Design review of a nanobody against an RNA polymerase alpha C-terminal domain protein

The surface this nanobody covers is a pair of helical segments and the loop between them, where charged side chains surround a small patch of tyrosine, proline and leucine. It belongs to an RNA polymerase alpha subunit C-terminal domain-containing protein from Candidatus Yonathbacteria. All structures and binding outcomes here are predictions, with no affinity measurements behind them.

Target sequence: MIARLLQKQPGTADVIKQGLNDGYQPSTRTMLNIGPNLCSHMRENGIKTVRDLALLRKEKLYEILSKRDNPPEDLAVIEKALTEVGLKMGMTRDEFNRYKKASQP

Starting nanobody: QVQLVESGGGLVQAGGSLRLSCGASGTIAILKSVGWYRQASGKQRELVASIQRGGSTFYADSVKGRFTISRDNAKNTVYLQMNSLKPEDTAVYYCKATRRRRGPLYDYWGQGTQVTVSS

This is the structural model for those sequences.
């Protein structure tokens, strides 16, 4: 019973994909492990959803982070958080659409 | 009031190297960051590389592994070493310095230096 339930629990990437396919835009705040202070800075600069971030070029994100005390560390945190959910910076719309539609076990 | 002067641009064949220099009128040691941007004809200016006061660096993916930003406080100069140059690196290259003064950040730009990479 418990093993069957654990096998059925979705990972964060699956939750993101299901939200996208249901017509929602999953937020960086709820889906990514980036901390509230960094997340608030990104949101103040127009980066609110996982899609906003995935489609953003890395150098543009770095310019937004450049106002903070340690932009290289902030970038590393964000890149790690994206990798953990199967995404990366600078995705094309086609790459993001393939992520959205990809079947996962 | 920081004045920046770029030098070292020019014409080079693909596969070649150039070193850009950004000289500053004030001490670079107090600047929060110094970066190199480029603007190709008909395109938006984009960040290429940046170095923070503490020495940490950033590189755009298109130049990582080929370009190196460095700082020489004794010469009061920031360098961009550009190796394995490609025609798509052709652009005007700008130096930008950022300084924090009593809270707000101020950006200063050089006038730019042309880099042309021929096939």
């Amino acid at each position: 019973m418990i093993a069957r339930l654990l096998q059925k629990q979705p990972g964060t990437a699956d939750v993101i994909k299901q939200g996208l396919n249901d017509g929602y835009q999953p937020s960086t705040r709820t889906m990514l492990n980036i901390g509230p202070n960094l997340c608030s800075h990104m949101r103040e600069n127009g980066i609110k959803t996982v899609r906003d971030l995935a489609l953003l070029r890395k150098e543009k994100l770095y310019e937004i982070l450049s106002k903070r005390d340690n932009p290289p560390e902030d970038l590393a945190v964000i890149e790690k958080a994206l990798t953990e959910v199967g995404l990366k910076m600078g995705m094309t719309r086609d790459e993001f659409n393939r992520y959205k539609k990809a079947s996962q076990p | 009031q920081v004045q920046l002067v770029e030098s070292g641009g020019g014409l080079v064949q693909a596969g070649g190297s150039l070193r850009l220099s950004c000289g500053a009128s004030g001490t670079i040691a107090i600047l929060k960051s110094v970066g190199w941007y480029r603007q190709a004809s008909g395109k938006q200016r984009e960040l290429v590389a940046s170095i923070q006061r503490g020495g940490s660096t950033f590189y755009a993916d298109s130049v990582k592994g080929r370009f190196t930003i460095s700082r020489d406080n004794a010469k009061n100069t920031v360098y961009l070493q550009m190796n394995s140059l490609k025609p798509e690196d052709t652009a005007v290259y700008y130096c930008k310095a950022t300084r924090r003064r009593r809270g707000p950040l101020y950006d200063y730009w050089g006038q730019g230096t042309q880099v042309t990479v021929s096939s």

Numbering runs sequentially along each chain and follows no antibody scheme. At the start, the binder's CDR2 lies against the target's helices, CDR1 and CDR3 meet the region around the loop, and the framework adds packing and salt bridges. Each candidate makes replacements in the best binder so far, called the parent, and is compared with it.

With p.Ser50Tyr + p.Phe58Ile, both in CDR2, the modelled interaction gets much weaker. In the parent, Phe58 rests against target Lys58, Glu59, Tyr62 and Leu75, while binder Ser50 only grazes that tyrosine. The candidate cannot be placed reliably on the target, and either the lost ring or the added bulk could be responsible.

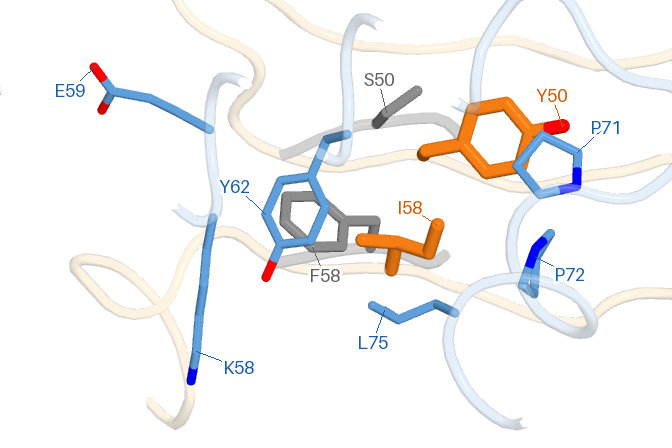
Binder p.Ser50Tyr + p.Phe58Ile near target Lys58, Glu59, Tyr62 and Leu75, with old side chains gray, new ones orange and target residues blue. In every panel, a dashed line is a polar contact in that particular model; the text counts only contacts that most of the models share.

The combination p.Lys32Trp + p.Ser50Asp + p.Gln52Tyr + p.Leu105Trp weakens the modelled interaction. The parent's Lys32, in CDR1, hydrogen-bonds to the backbone of target Ser66 and Arg68. Its Gln52 (CDR2) meets target Pro72, and its Leu105 (CDR3) meets target Lys67. Large aromatics may fit some of these sites poorly, but no dependable pose is available to check.

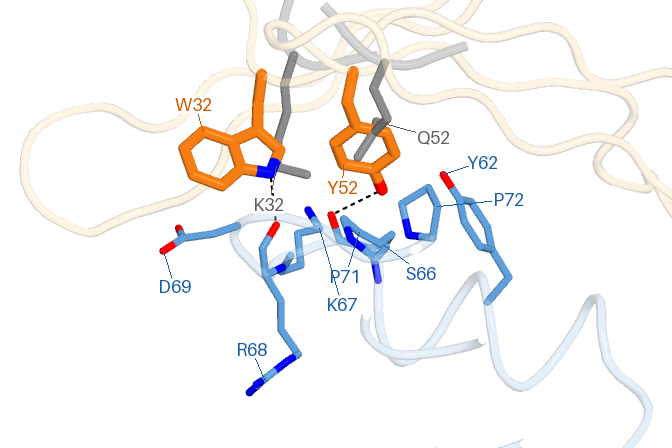
Binder p.Lys32Trp + p.Gln52Tyr beside target Ser66, Arg68 and Pro72.

For p.Ser56Glu + p.Phe58Trp + p.Arg100Gln + p.Leu105Val, the predicted interaction is far weaker. The parent's small Ser56, in CDR2, sits against target Pro72, and its Arg100, in CDR3, brushes target Lys67 and Asp69. Enlarging binder positions 56 and 58 together may crowd the helices, although the new contacts are uncertain.

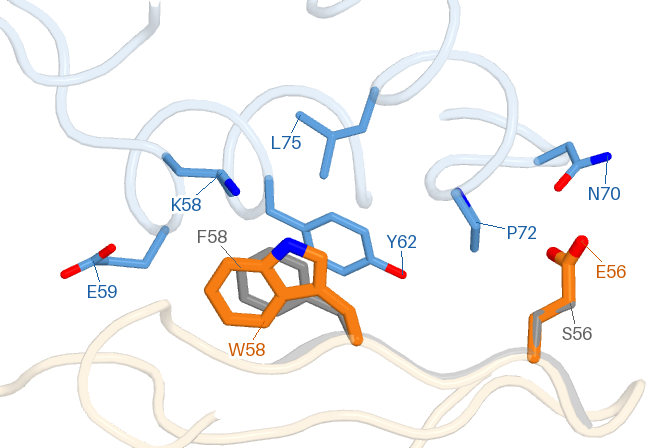
Binder p.Ser56Glu + p.Phe58Trp laid onto the parent's pose, near target Tyr62, Pro72 and Leu75.

The pair p.Phe58Gln + p.Leu105Phe makes the modelled interaction much weaker. A polar amide replaces the ring that covers target Tyr62 and Leu75, and no convincing complex is predicted. Lost hydrophobic packing is a plausible cause, but this candidate does not separate the two replacements.

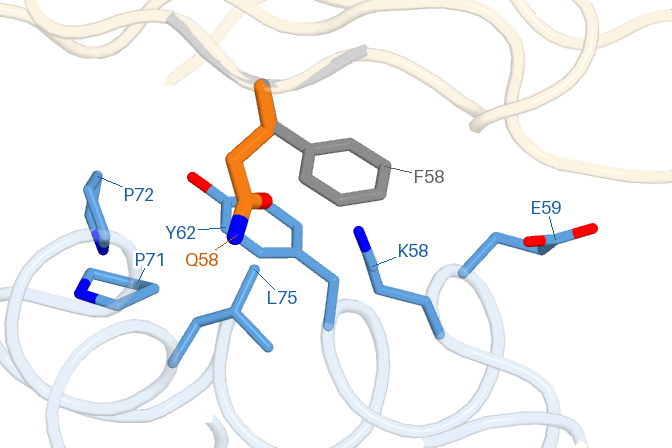
Binder p.Phe58Gln overlaid on the parent's pose, with target Lys58, Glu59, Tyr62 and Leu75.

With p.Gln52Tyr + p.Arg100His, predicted binding weakens sharply. Tyrosine may be too large for the glutamine's place beside target Pro72, and histidine shortens the binder's reach toward target Asp69. Without a reliable pose, neither explanation can be singled out.

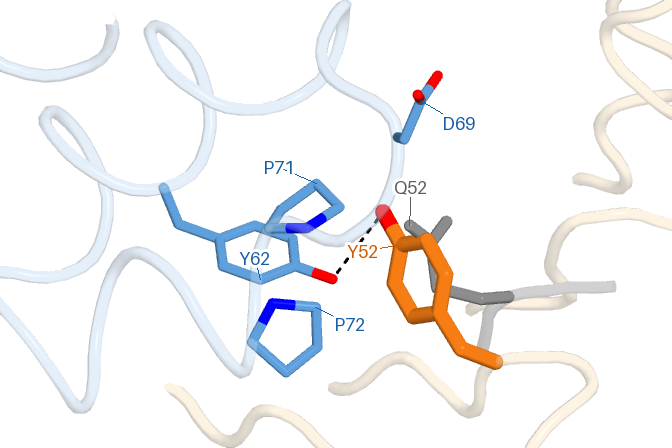
Binder p.Gln52Tyr beside target Tyr62, Asp69, Pro71 and Pro72.

The candidate p.Phe58Leu + p.Arg100Gly has a much weaker modelled interaction. Leucine stays hydrophobic but offers target Tyr62 no flat ring, while glycine may loosen CDR3. Both explanations are inferences, since the binder's placement is unresolved.

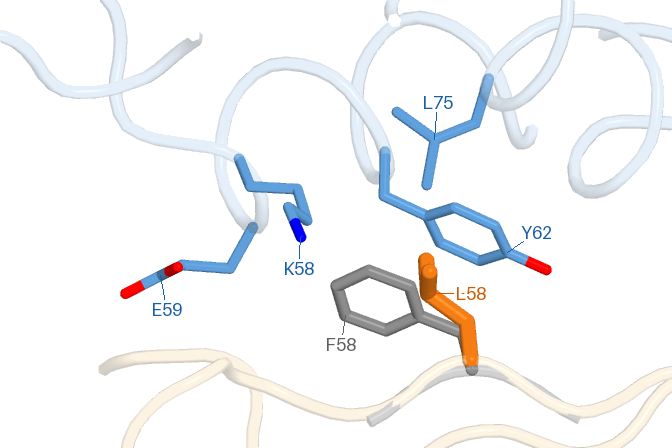
Binder p.Phe58Leu laid onto the parent's pose, facing target Lys58, Glu59, Tyr62 and Leu75.

On its own, p.Lys32His weakens the modelled interaction. Lysine's long chain and charged amine suit the backbone carbonyls of target Ser66 and Arg68, where the helix ends. The shorter, mostly neutral histidine probably cannot reproduce those hydrogen bonds, and the pose becomes uncertain.

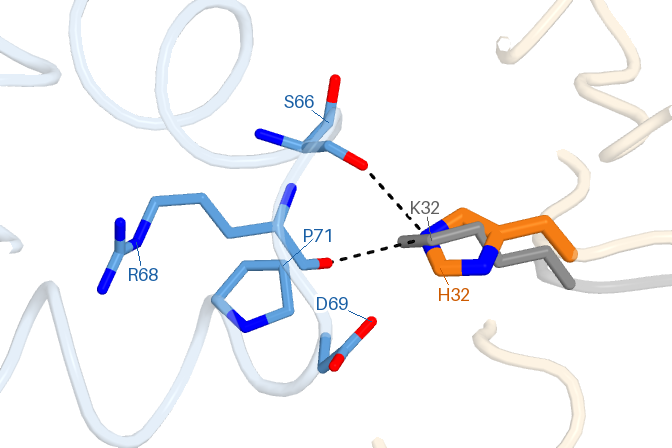
Binder p.Lys32His near target Ser66, Arg68, Asp69 and Pro71.

After p.Gln52Leu + p.Phe58Leu, the modelled interaction is far weaker. Two branched aliphatic side chains replace the amide beside target Pro72 and the ring against target Tyr62, and no trustworthy pose emerges. Hydrophobicity alone seems insufficient for this patch, though the loss cannot be assigned to either leucine.

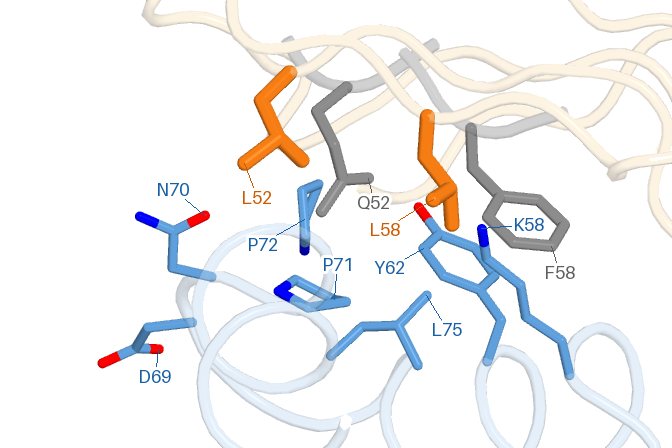
Binder p.Gln52Leu + p.Phe58Leu beside target Tyr62, Pro71, Pro72 and Leu75.

The replacement p.Lys32Tyr gives a weaker predicted interaction. Tyrosine can donate a hydrogen bond, yet the candidate finds no clear placement. This suggests that a neutral hydroxyl on a rigid ring is a poor substitute for lysine's amine against the target backbone.

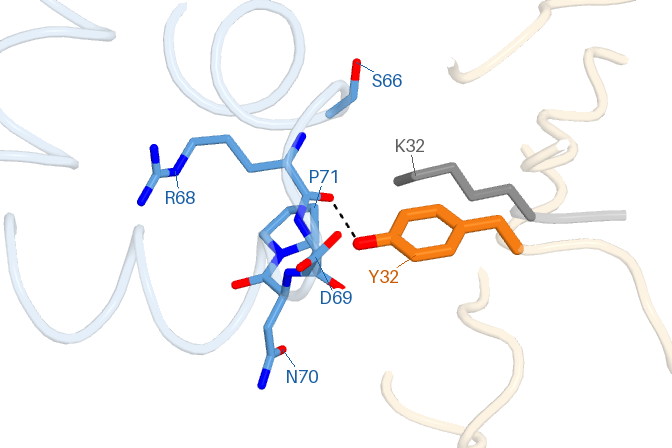
Binder p.Lys32Tyr near target Ser66, Arg68 and Asp69.

With p.Ile30Ser + p.Val34Phe + p.Gln52Asp + p.Gly54Arg, the modelled interaction is about the same, and the parent stays. The new Arg54 in CDR2 hydrogen-bonds to target Asn70, but the shorter Asp52 only skims target Pro72, and binder Ser56 loses its packing there. The gain and losses may cancel. Binder positions 30 and 34, in CDR1, make no lasting target contact before or after.

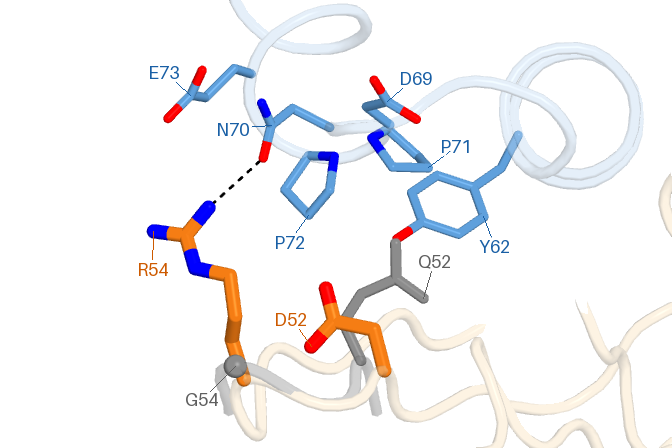
Binder p.Gln52Asp + p.Gly54Arg near target Tyr62, Asn70 and Pro72.

The single replacement p.Val34Leu leaves predicted binding essentially unchanged and is not kept. Neither side chain engages the target consistently, so the extra carbon probably has little bearing on the interface.

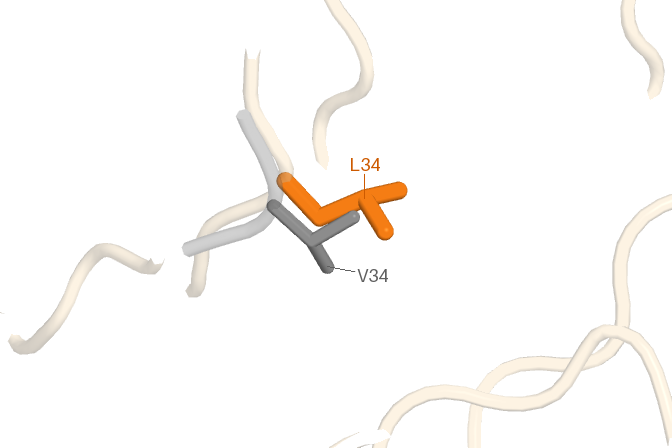
Binder p.Val34Leu, with no target residue close enough to be drawn.

For p.Phe58Tyr + p.Leu105Arg, the modelled interaction gets weaker. The ring survives at binder position 58, but its new hydroxyl may be hard to accommodate against the helices. Arginine also brings a positive charge to where leucine meets target Lys67. Either could hurt, and the pose is too uncertain to decide.

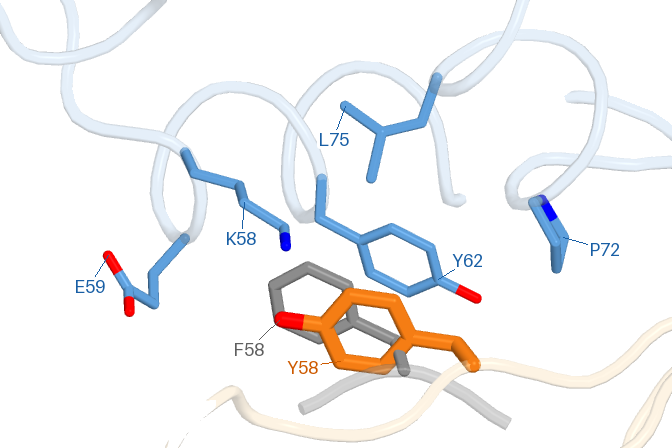
Binder p.Phe58Tyr facing target Lys58, Glu59, Tyr62 and Leu75.

The pair p.Ser56Leu + p.Phe58Leu greatly weakens the modelled interaction. It adds bulk beside target Pro72 and removes the ring from target Tyr62, leaving no well-defined complex. All three candidates with leucine at binder position 58 fare much worse despite different accompanying replacements, which points to that shared change without isolating it.

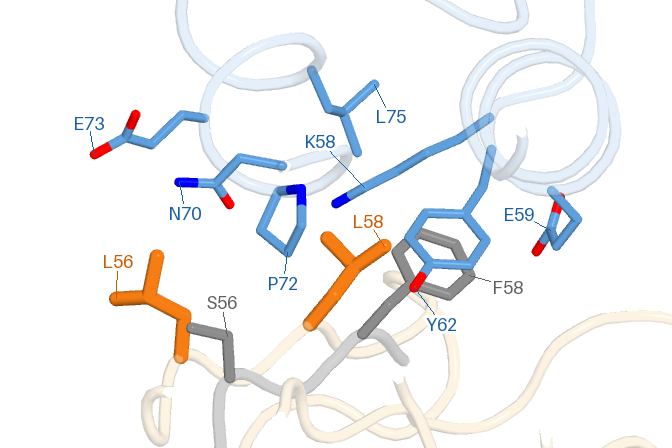
Binder p.Ser56Leu + p.Phe58Leu near target Tyr62, Pro72 and Leu75.

With p.Lys32Val alone, the predicted interaction becomes much weaker. Valine's side chain is short and cannot hydrogen-bond to the backbone of target Ser66 or Arg68, and the binder's position is no longer clear. Together with the histidine and tyrosine results, this suggests that the site needs lysine's reach and charged donor.

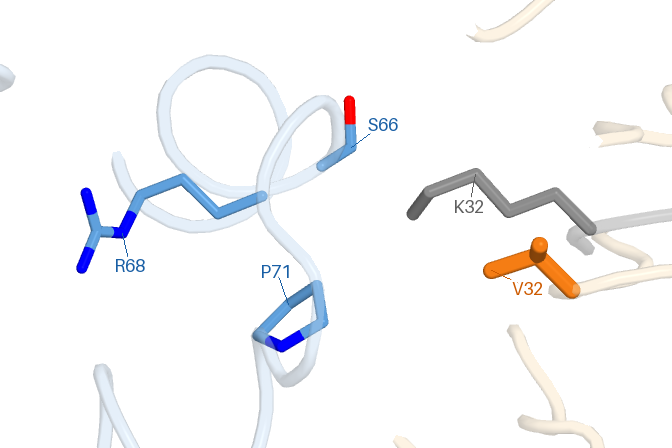
Binder p.Lys32Val beside target Ser66, Arg68 and Pro71.

The charge reversal p.Arg100Glu leaves the modelled interaction roughly level, so the parent is retained. Arginine makes only glancing contact with target Lys67 and Asp69, and glutamate puts a negative charge near that aspartate. The expected repulsion has no evident cost, perhaps because this position is only loosely engaged in the parent.

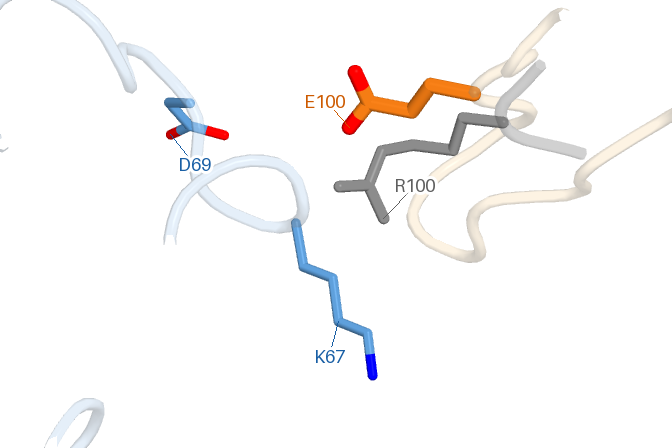
Binder p.Arg100Glu near target Lys67 and Asp69.

With p.Gln52Glu, the modelled interaction gets stronger, and this candidate becomes the parent. Glutamine only rests against target Pro72, whereas glutamate lies against both Pro71 and Pro72 and hydrogen-bonds to target Tyr62. The two side chains are almost the same size, but a carboxylate is a better acceptor for the tyrosine hydroxyl. Length probably matters too, since aspartate, in the earlier combination, carries the same charge without making that bond.

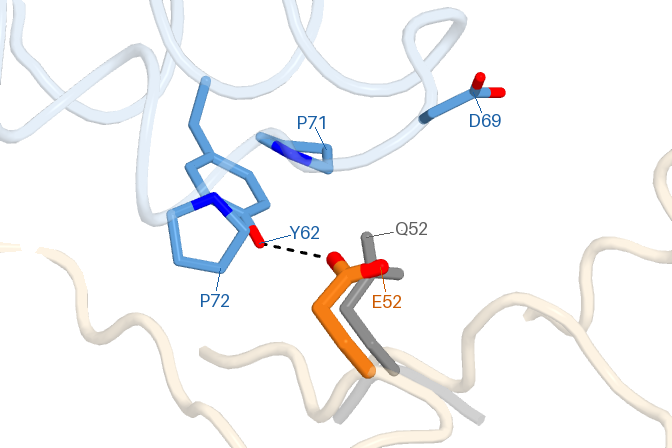
Binder p.Gln52Glu beside target Tyr62, Pro71 and Pro72.

Adding p.Arg53Lys + p.Leu105Phe strengthens the modelled interaction, and both replacements are carried forward. Where leucine touches only target Lys67, phenylalanine spans Lys67 and Arg68, whose long aliphatic stems can support a ring. Binder Asp107 also gains a salt bridge to target Lys67. Position 53, in CDR2, has no steady contact with either side chain, so Phe105 is the likelier contributor, though it is not tested alone. Its presence here suggests that the earlier loss with p.Phe58Gln + p.Leu105Phe owes more to the glutamine.

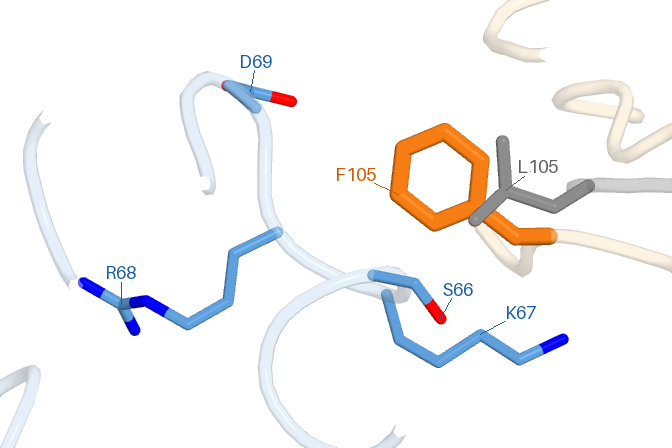
Binder p.Leu105Phe near target Ser66, Lys67, Arg68 and Asp69.

The combination p.Ile30Thr + p.Ser56Ala + p.Arg99Glu + p.Pro104Arg gives a stronger modelled interaction and becomes the parent. Alanine keeps serine's contact with target Pro72, and a small nonpolar side chain may suit that ring better. Binder position 30 and CDR3 positions 99 and 104 make no persistent target contact before or after. The contacts therefore do not explain the gain, which belongs to the four replacements together.

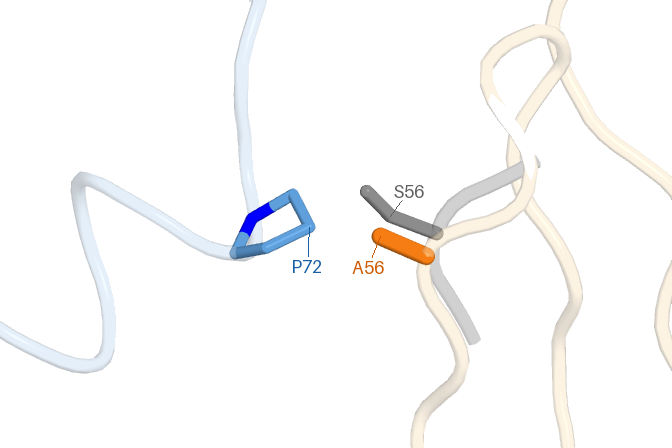
Binder p.Ser56Ala beside target Pro72.

With p.Ala56Trp + p.Phe58Trp + p.Arg100Lys + p.Asp107Trp, the modelled interaction gets far weaker, and the parent stands. In this parent, Arg100 forms a salt bridge with target Asp69, and Asp107 forms one with target Lys67. Tryptophan at 107 cannot keep its bridge, lysine shortens the reach at 100, and two more tryptophans probably crowd the patch around target Tyr62 and Pro72. No reliable pose is available to separate these effects.

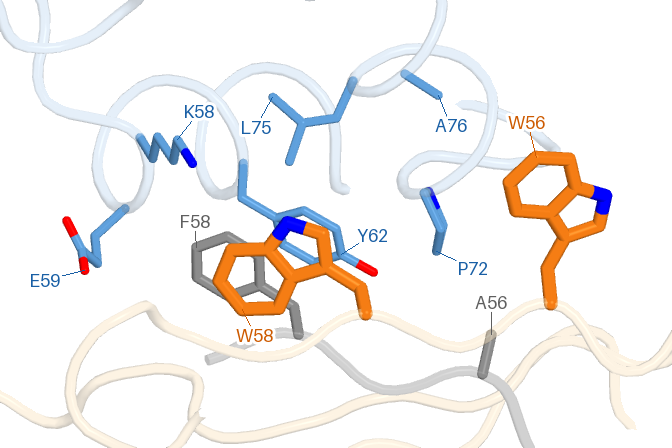
Binder p.Ala56Trp + p.Phe58Trp near target Tyr62, Pro72 and Leu75.

The best design overall carries p.Ile30Thr + p.Gln52Glu + p.Arg53Lys + p.Ser56Ala + p.Arg99Glu + p.Pro104Arg + p.Leu105Phe. Its modelled interaction is far stronger than that of the starting nanobody, although its interface is predicted with only moderate confidence.

Final nanobody: QVQLVESGGGLVQAGGSLRLSCGASGTIATLKSVGWYRQASGKQRELVASIEKGGATFYADSVKGRFTISRDNAKNTVYLQMNSLKPEDTAVYYCKATERRRGRFYDYWGQGTQVTVSS

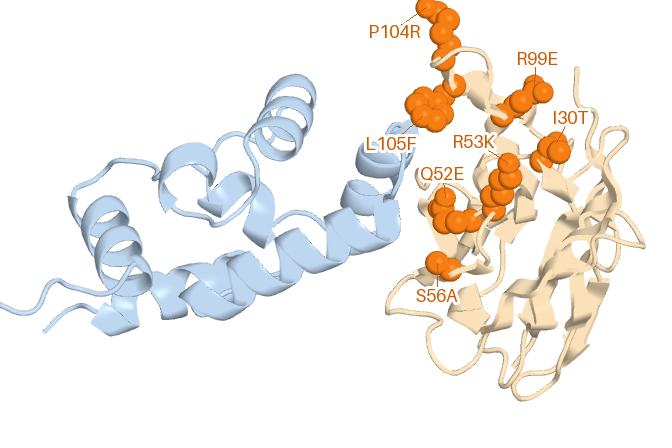
The whole final complex, with the target pale blue, the binder pale orange and the side chains that differ from the start as orange spheres.

Against this target, the predictions favor a closely fitted CDR2 on the helices. Binder Phe58 covers target Lys58, Glu59, Tyr62 and Leu75, and every candidate that replaces it fares worse, though always with other changes present. Position 52 is best served by glutamate, which reaches target Tyr62 while lying against Pro71 and Pro72, and this is the only gain traced to a single replacement. Binder position 56 appears to need a small side chain, such as alanine or serine.

Around the target's loop, the predictions favor lysine at binder position 32 for the backbone of target Ser66 and Arg68, and probably phenylalanine at 105 across target Lys67 and Arg68. Binder Arg100 and Asp107 add salt bridges, although reversing the charge at 100 makes little difference in the starting design. The framework takes part too, with Tyr37 against target Glu63, Leu47 against Tyr62 and Glu63, Ala60 against Glu59, and Asp61 paired with Lys58. Binder Glu46, Lys64 and Lys96 sit near like charges on target Glu59, Lys58 and Lys67 respectively, and the effect of relieving these is untested.

The changes to avoid, on these predictions, are replacing binder Lys32 or Phe58 and, on the less direct evidence of combined replacements, putting bulky side chains at binder positions 52 and 56.